The target was a YceI-like domain protein from Alteromonadales, possibly one domain of a longer chain: MLKSLFSIALLATSFSSLAAWQLQNDSSKLSFVSVKKDTIGEVHHFKTLSGAIADDGKLSLEIDLTSVETNIPIRNERMQSMLFNTKVFPKLTLSSNVSKELAAMKNAPTHVFSVPATLSLNGIEKTLSIEVFVARTSQDDLLVSAMTPVVINASDFNLDTGVAALQKVAGLPNIARAVPVTFVLHFAK

The starting design was a 67-residue minibinder: QNRNISYDELLAVFAKAYREARKAGKGKEAIAVGRKAAKEFLKLNGAEVSDYSDEIDSATEELKKEQ

Structure prediction before any mutation:
């Protein structure tokens, strides 16, 4: 009885908190590149992204790391268990405040920004600047794309051991530890 | 050569050989038969077998679930 009433109240407050800009997962994509044997690049992505930009400019983005897609089922499983350790760290999170950037969008339909952000991966937080191209495609729509790739270095997040484990199980002489990332993110009101 | 063989294409080759071996009463060898067929398919299409180890392993685990 009480659990049902609490659940209803929680859903109502969650719906109210969705009034700001919301990430549209079905029209967004974030991809990363792995390189094996020095010469073979492969593109992977995550199926499940979520995020919001609040009225005060607080940006949150989450990647569900269990949603990794490499087009090879056992590799998806191995990346979750051997690299990301998703049972302990299921999410990559990114946070920032973009109130100044949103205010600048009032003056022109497109902008390039360098956005300072805090990235959390494998229980480690790092600050970085992400260069983005932003287009306001309607009153209620923003497209945010990587103007330049984000490069993730495995050693910055203590992921070298996981990359080495993937390399060993696949019988590969090497896997690159620098990982380019790109994205197009659709935010809507 | 650099022919881009998809996982689904390789899985189909593996599964066909695996299931034929099972129907012929060779269930204990069916995984090995499937793996062999997948490797021969790669060679016939000019692909380097060692570049497809994840695909072959993934097909192996998928078909093991049918045992």
């Amino acid at each position: 009885m009480l659990k049902s009433l609490f659940s209803i109240a929680l859903l109502a407050t969650s719906f109210s908190s969705l009034a700001a800009w919301q990430l549209q997962n079905d029209s967004s994509k974030l991809s990363f590149v792995s390189v094996k044997k020095d010469t073979i690049g492969e593109v992977h992505h995550f199926k499940t992204l979520s995020g919001a930009i609040a009225d005060d400019g607080k940006l949150s983005l989450e990647i569900d790391l269990t949603s990794v897609e490499t087009n090879i089922p056992i590799r998806n499983e191995r990346m979750q268990s051997m690299l990301f350790n998703t049972k302990v760290f299921p999410k990559l999170t990114l946070s920032s405040n973009v109130s100044k950037e949103l205010a600048a969008m009032k003056n022109a339909p497109t902008h390039v920004f360098s956005v300072p952000a805090t990235l959390s991966l494998n229980g480690i937080e790092k600050t970085l600047s992400i260069e983005v191209f932003v287009a306001r495609t309607s009153q209620d729509d923003l497209l945010v794309s990587a103007m330049t790739p984000v490069v993730i270095n495995a050693s910055d997040f203590n992921l070298d051991t996981g990359v080495a484990a993937l390399q060993k199980v696949a019988g590969l002489p090497n896997i690159a530890r620098a990982v380019p990332v790109t994205f197009v993110l659709h935010f809507a009101k | 050569q650099n022919r881009n063989i998809s996982y689904d294409e390789l899985l189909a080759v593996f599964a066909k050989a695996y299931r034929e071996a099972r129907k012929a009463g060779k269930g204990k060898e069916a995984i090995a038969v499937g793996r062999k067929a997948a490797k021969e398919f790669l060679k016939l299409n000019g692909a380097e077998v060692s570049d497809y180890s994840d695909e072959i392993d993934s097909a192996t685990e998928e078909l093991k679930k049918e045992q």

The site combined charged and hydrophobic surfaces. The target's K36, I40 and E42 lay in strands, K37, N71, I72 and L172 in loops, and P73, I74, R75, E77 and A170 in helices. All structures and outcomes here were computed rather than measured, with each effect judged by comparing predicted interfaces.

The binder met this site mainly through helix 3. Its S50 hydrogen-bonded to target K37, while D51 made a salt bridge with K37, a backbone hydrogen bond to K36 and a packing contact with I40. Binder S53 hydrogen-bonded to the backbone of A170. Binder D54 and E55 both rested against I72, with D54 pairing with R75 and R78, and E55 lying near the similarly charged E42. Binder D57 and S58 lay against I74, D57 also pairing with R78 and S58 bonding to the I74 backbone. From helix 1, Y7 leaned on target P73.

Trial 1 introduced N4R and E61V, and the design ranked higher. N4, in a binder loop, had made no lasting contact, whereas the longer, positive arginine formed a salt bridge with target E42, though it also approached the positive K36. Position 61 in helix 3 only grazed target I74 before and after. The new charge pair may have helped, as may removing an acid beside a hydrophobic residue. Both mutations were carried forward into the parent sequence, the best design so far.

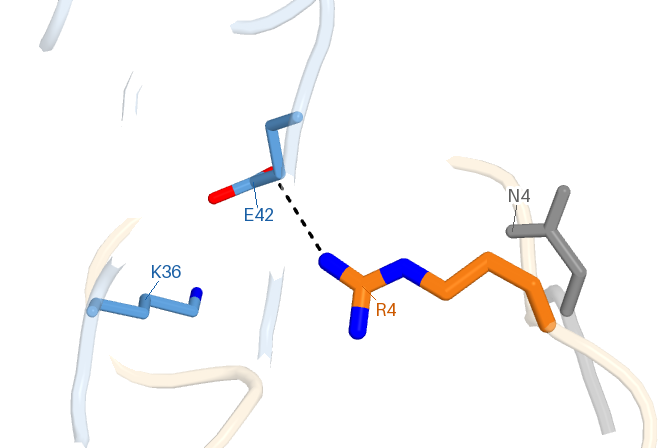
N4R beside target K36 and E42, with the old side chain in gray, the new one in orange and target residues in blue. Here and below, any dashes link polar atoms that lie close in one sampled model; a bond that most other predictions lack is treated as absent in the text.

Trial 2 combined Y7R with D54Y and was predicted to impair binding severely. The binder could no longer be placed reliably, so its new contacts were unknown. The mutations removed the ring that had covered target P73 and the carboxylate that had paired with R75 and R78, and either loss could have been responsible.

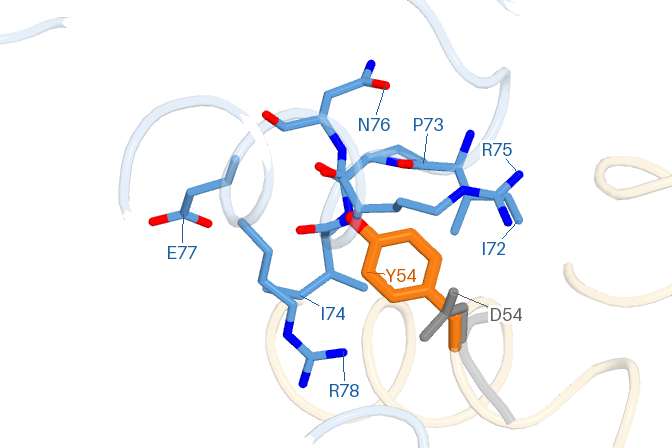
D54Y laid onto the parent's pose, with target residues I72 through R78.

In trial 3, E55L and D57Y ranked far lower than the parent sequence, with no dependable binding mode. Binder E55 had sat against target I72 and near E42, so leucine might have seemed a way to keep the packing and relieve repulsion. However, the pair stripped helix 3 of two acids, including the partner of target R78, which probably suited this lysine- and arginine-rich site poorly.

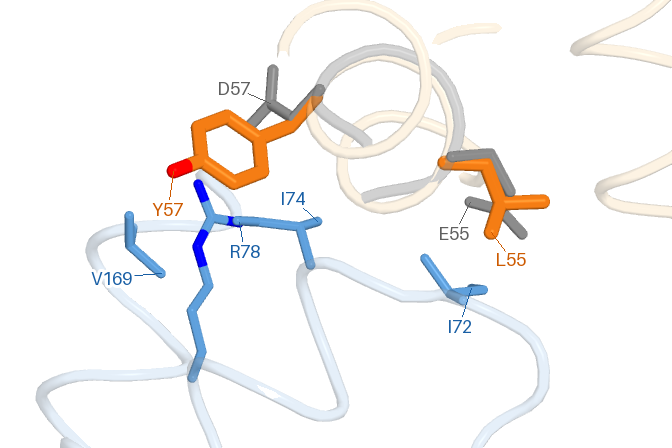
E55L and D57Y superimposed on the parent's pose, near target I72, I74, R78 and V169.

Trial 4 tested Y7L with V61M, and predicted binding was reduced. Where tyrosine had rested on target P73, leucine only brushed N71 and P73. Methionine reached further than valine and settled against P73 and I74, and binder D57 gained packing with I74 and R78. Meanwhile, binder R4 lost its salt bridge to E42, and D51 its contact with I40. The added packing apparently did not make up for the losses.

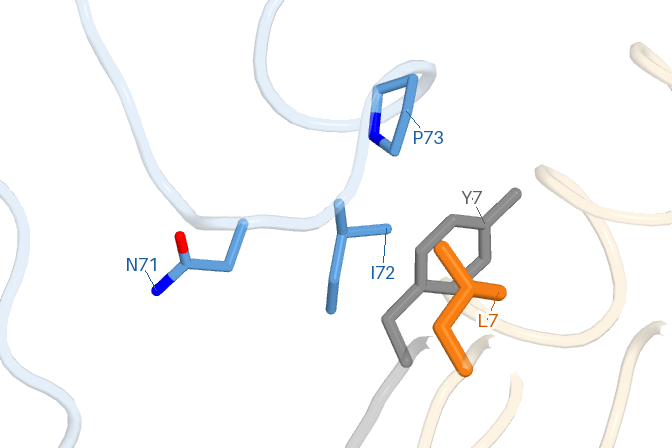
Y7L next to target N71, I72 and P73.

A47Q and D54K, in trial 5, were expected to reduce affinity sharply. A47 was a binder loop residue without a consistent target contact, while D54 had paired with target R75 and R78. No trustworthy complex emerged, but the charge reversal was the likelier cause, since a lysine there would face positive side chains.

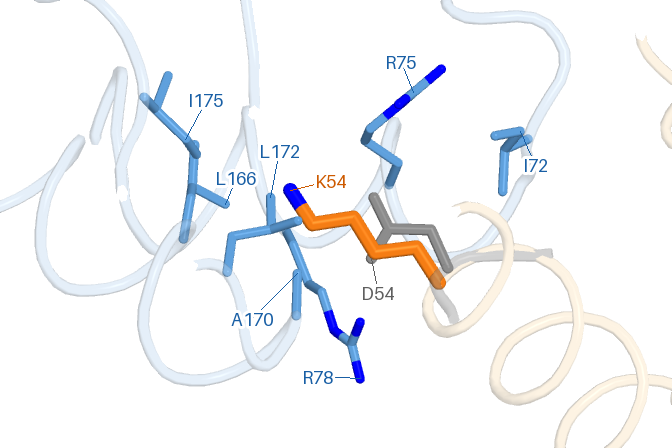
D54K laid onto the parent's pose, among target residues including I72, R75, R78 and A170.

Trial 6 paired D51E with E55K and ranked far lower, leaving the binder's placement uncertain. D51E kept the charge but lengthened a residue fitted against target K36, K37 and I40. E55K might in principle have attracted target E42, but it also brought positive charge to a largely basic site. Either change could have upset the fit.

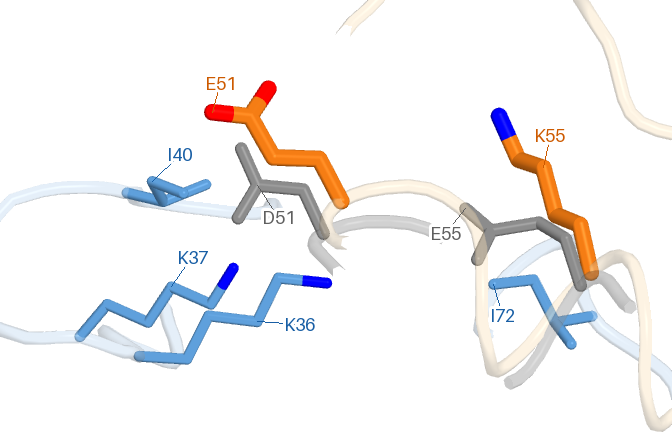
D51E and E55K with target K36, K37, I40 and I72.

With Y7L and D54Y in trial 7, predicted binding was greatly reduced, and no reliable arrangement was found. Y7L had still allowed a defined complex in trial 4, albeit alongside V61M. That pointed toward D54Y, which put a bulky neutral ring where an acid had engaged target R75 and R78.

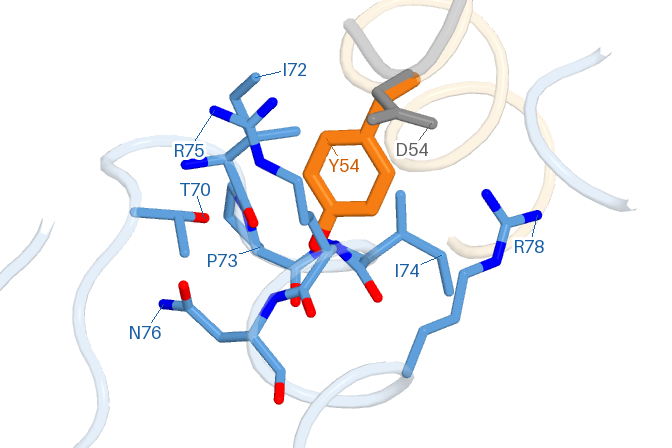
D54Y overlaid on the parent's pose, near target residues including I72, P73, R75 and R78.

Trial 8 made the mutations Y7H and E55Q, which were predicted to impair binding heavily. Histidine offered target P73 a smaller, more polar ring, and glutamine kept roughly the shape of the glutamate against I72 without its charge. The modelled complex was too uncertain to show which mattered, but removing the apparent repulsion with target E42 had again brought no net benefit.

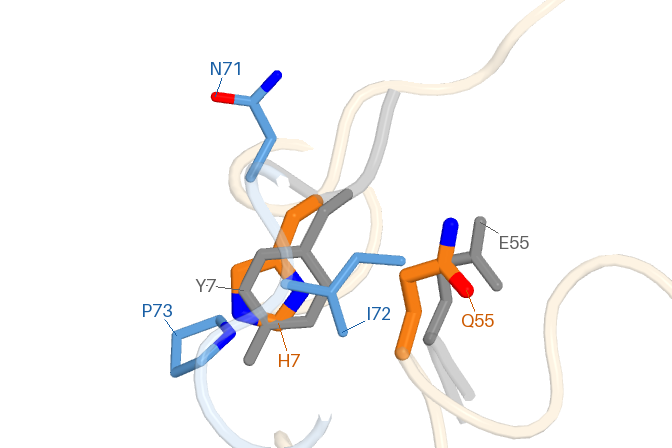
Y7H and E55Q with target N71, I72 and P73.

Trial 9, with E55R and D57Y, ranked far lower and gave no credible docking geometry. As in trial 3, binder position 57 could no longer form a salt bridge with target R78, and this time the acid beside I72 became a base. Because both trials shared D57Y, they could not distinguish its cost from that of changing E55.

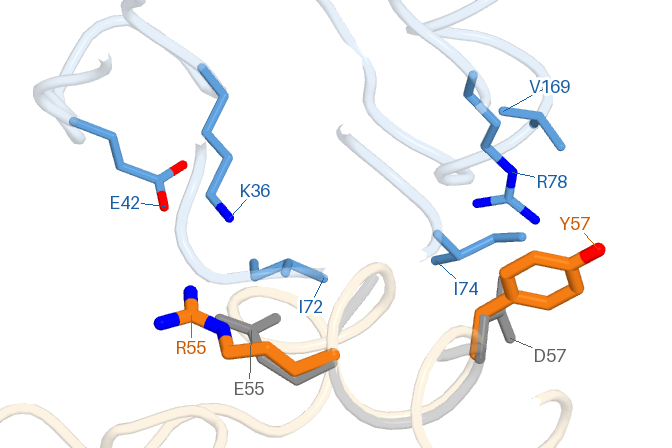
E55R and D57Y laid onto the parent's pose, with target K36, E42, I72, I74, R78 and V169.

In trial 10, D54N and S58T were expected to reduce affinity greatly. Asparagine was close to aspartate in size but lacked the charge that had attracted target R75 and R78. Threonine kept a hydroxyl but added a methyl group where serine had sat against I74 and bonded to its backbone. With the binder's position unresolved, lost charge and crowding were both plausible explanations.

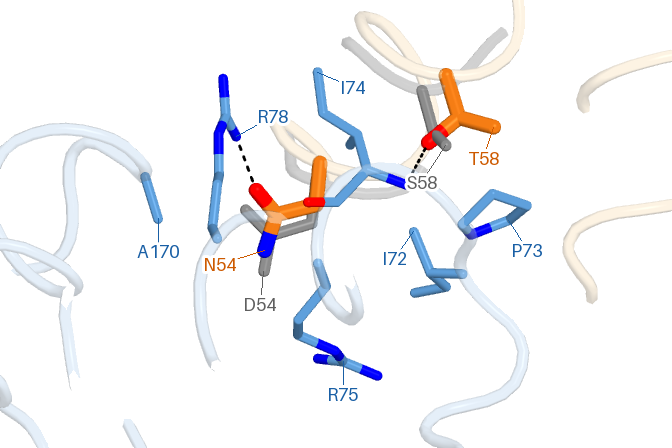
D54N and S58T among target I72, P73, I74, R75, R78 and A170.

Trial 11 introduced D54E and S58A, and predicted binding was greatly improved. D54 had touched target I72 and paired with R75 and R78. The longer E54 instead bridged K36 and R75 and lay against R75 and A170, despite coming near E42. Alanine gave up the serine's hydrogen bond and only skimmed I72 and I74.

The binder also shifted. Its E55 gained a salt bridge with target K36, S50 a backbone hydrogen bond to K37, and R4 packing against I40. In exchange, R4 lost its pairing with E42, D51 its backbone bond to K36, and S53 its bond to A170. Keeping the negative charge while extending its reach may have allowed a better seating, and the small, helix-favoring alanine may have eased the move, although neither was tested alone. This design became the parent sequence.

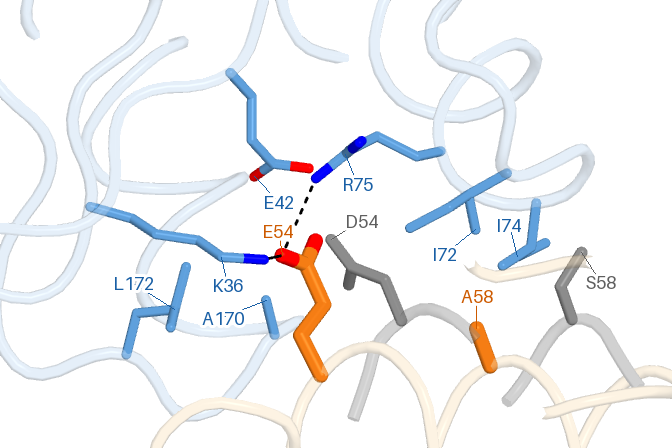
D54E and S58A with target K36, E42, I72, I74, R75, A170 and L172.

Trial 12 applied E54Q and E55D to the new parent sequence and ranked far lower, with no convincing placement. Glutamine removed the charge that had linked target K36 and R75. Aspartate kept the charge at binder position 55 but may have been too short to reach K36 while touching I72. The result echoed trial 10, where an amide had also replaced the acid at 54.

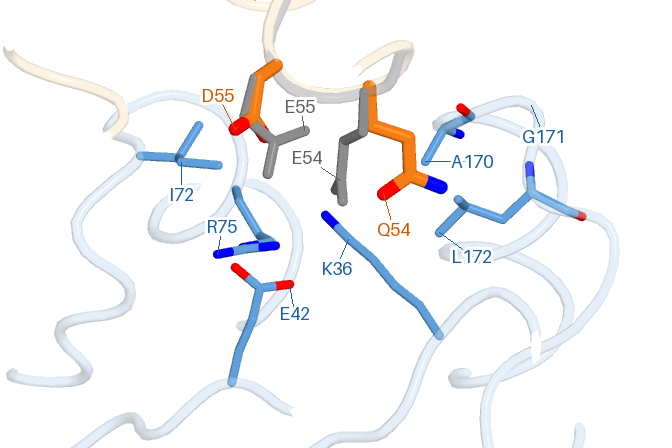
E54Q and E55D superimposed on the parent's pose, near target residues including K36, E42, I72 and R75.

Y7W and E9Q, in trial 13, left predicted binding essentially unchanged. Tryptophan covered target I72 and P73, as the parent's tyrosine did, and position 9 in helix 1 made no persistent contact in either form. The binder's N-terminus rearranged: Q1 hydrogen-bonded to the backbone of target T70, and R3 took over from R4 against I40 and near K36. A larger aromatic ring thus seemed tolerated, but neither mutation was kept.

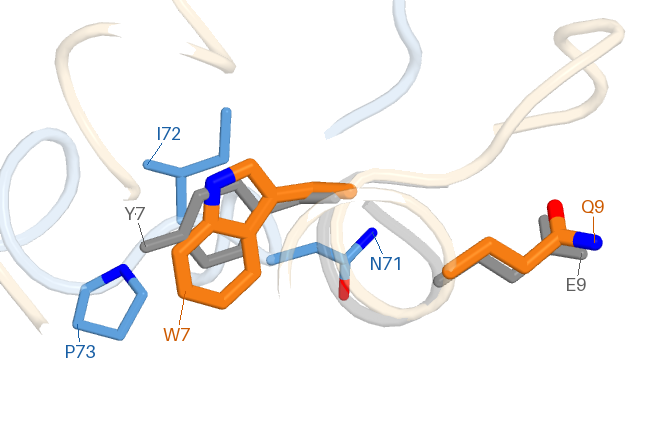
Y7W and E9Q, shown with target N71, I72 and P73.

Trial 14 combined S50Y with E55K and was predicted to impair binding severely. The small S50 had hydrogen-bonded to target K37, an arrangement that tyrosine could have crowded. Lysine at binder position 55 would have turned an attraction to K36 into a repulsion. Both explanations rested on the parent's contacts, since the variant's could not be established.

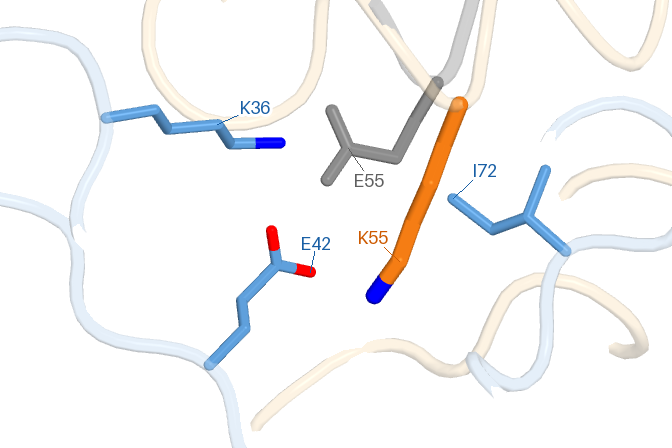
E55K beside target K36, E42 and I72.

In trial 15, Y7F and E55Q ranked far lower. Here the complex remained defined. Phenylalanine preserved the packing against target I72 and P73, and glutamine still touched I72, but the salt bridge to K36 disappeared, as did binder R4's contact with I40. This suggested that the pairing of E55 with K36 outweighed its repulsion from E42, although a role for the tyrosine hydroxyl could not be excluded.

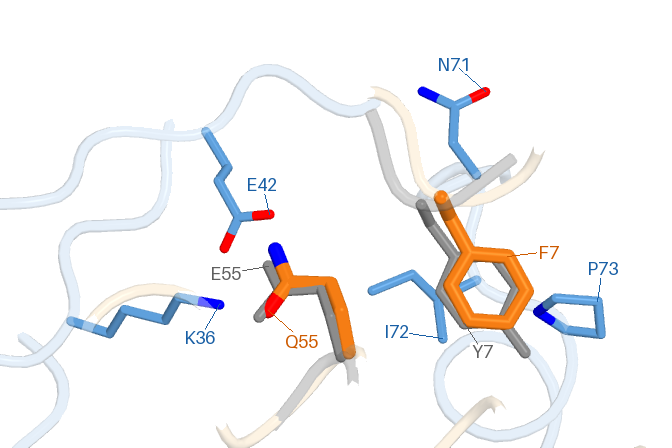
Y7F and E55Q with target K36, E42, N71, I72 and P73.

The best design overall came from trial 11 and carried N4R, D54E, S58A and E61V: QNRRISYDELLAVFAKAYREARKAGKGKEAIAVGRKAAKEFLKLNGAEVSDYSEEIDAATVELKKEQ

It ranked far higher than the starting design, and its interface was predicted with confidence.

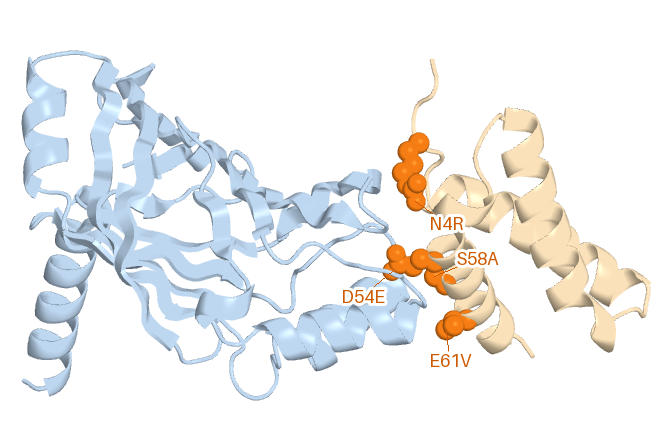
The whole final complex, with the target in pale blue, the binder in pale orange and the side chains of N4R, D54E, S58A and E61V as orange spheres.

Against this target, the predictions favored an acidic face on binder helix 3: glutamate at 54 reaching target K36 and R75, glutamate at 55 pairing with K36 and resting on I72, and S50 and D51 holding K37. Around that core, they favored a large aromatic residue at binder position 7, tyrosine or tryptophan, over target I72 and P73. The best design also had a small alanine at 58, valine at 61 against target I74, and arginine at 4 against I40, though mutations always came in pairs and individual contributions remained inferences.

The main thing to avoid, by these predictions, was a neutral or positive residue at binder position 54 or 55. Every such variant ranked far lower, however inviting the nearby target E42 made the change look. Tyrosine at 50 or 57, glutamate at 51, aspartate at 55, threonine at 58, methionine at 61, and leucine, arginine, histidine or phenylalanine at 7 appeared only in lower-ranked designs, but each had a partner mutation that could have been responsible.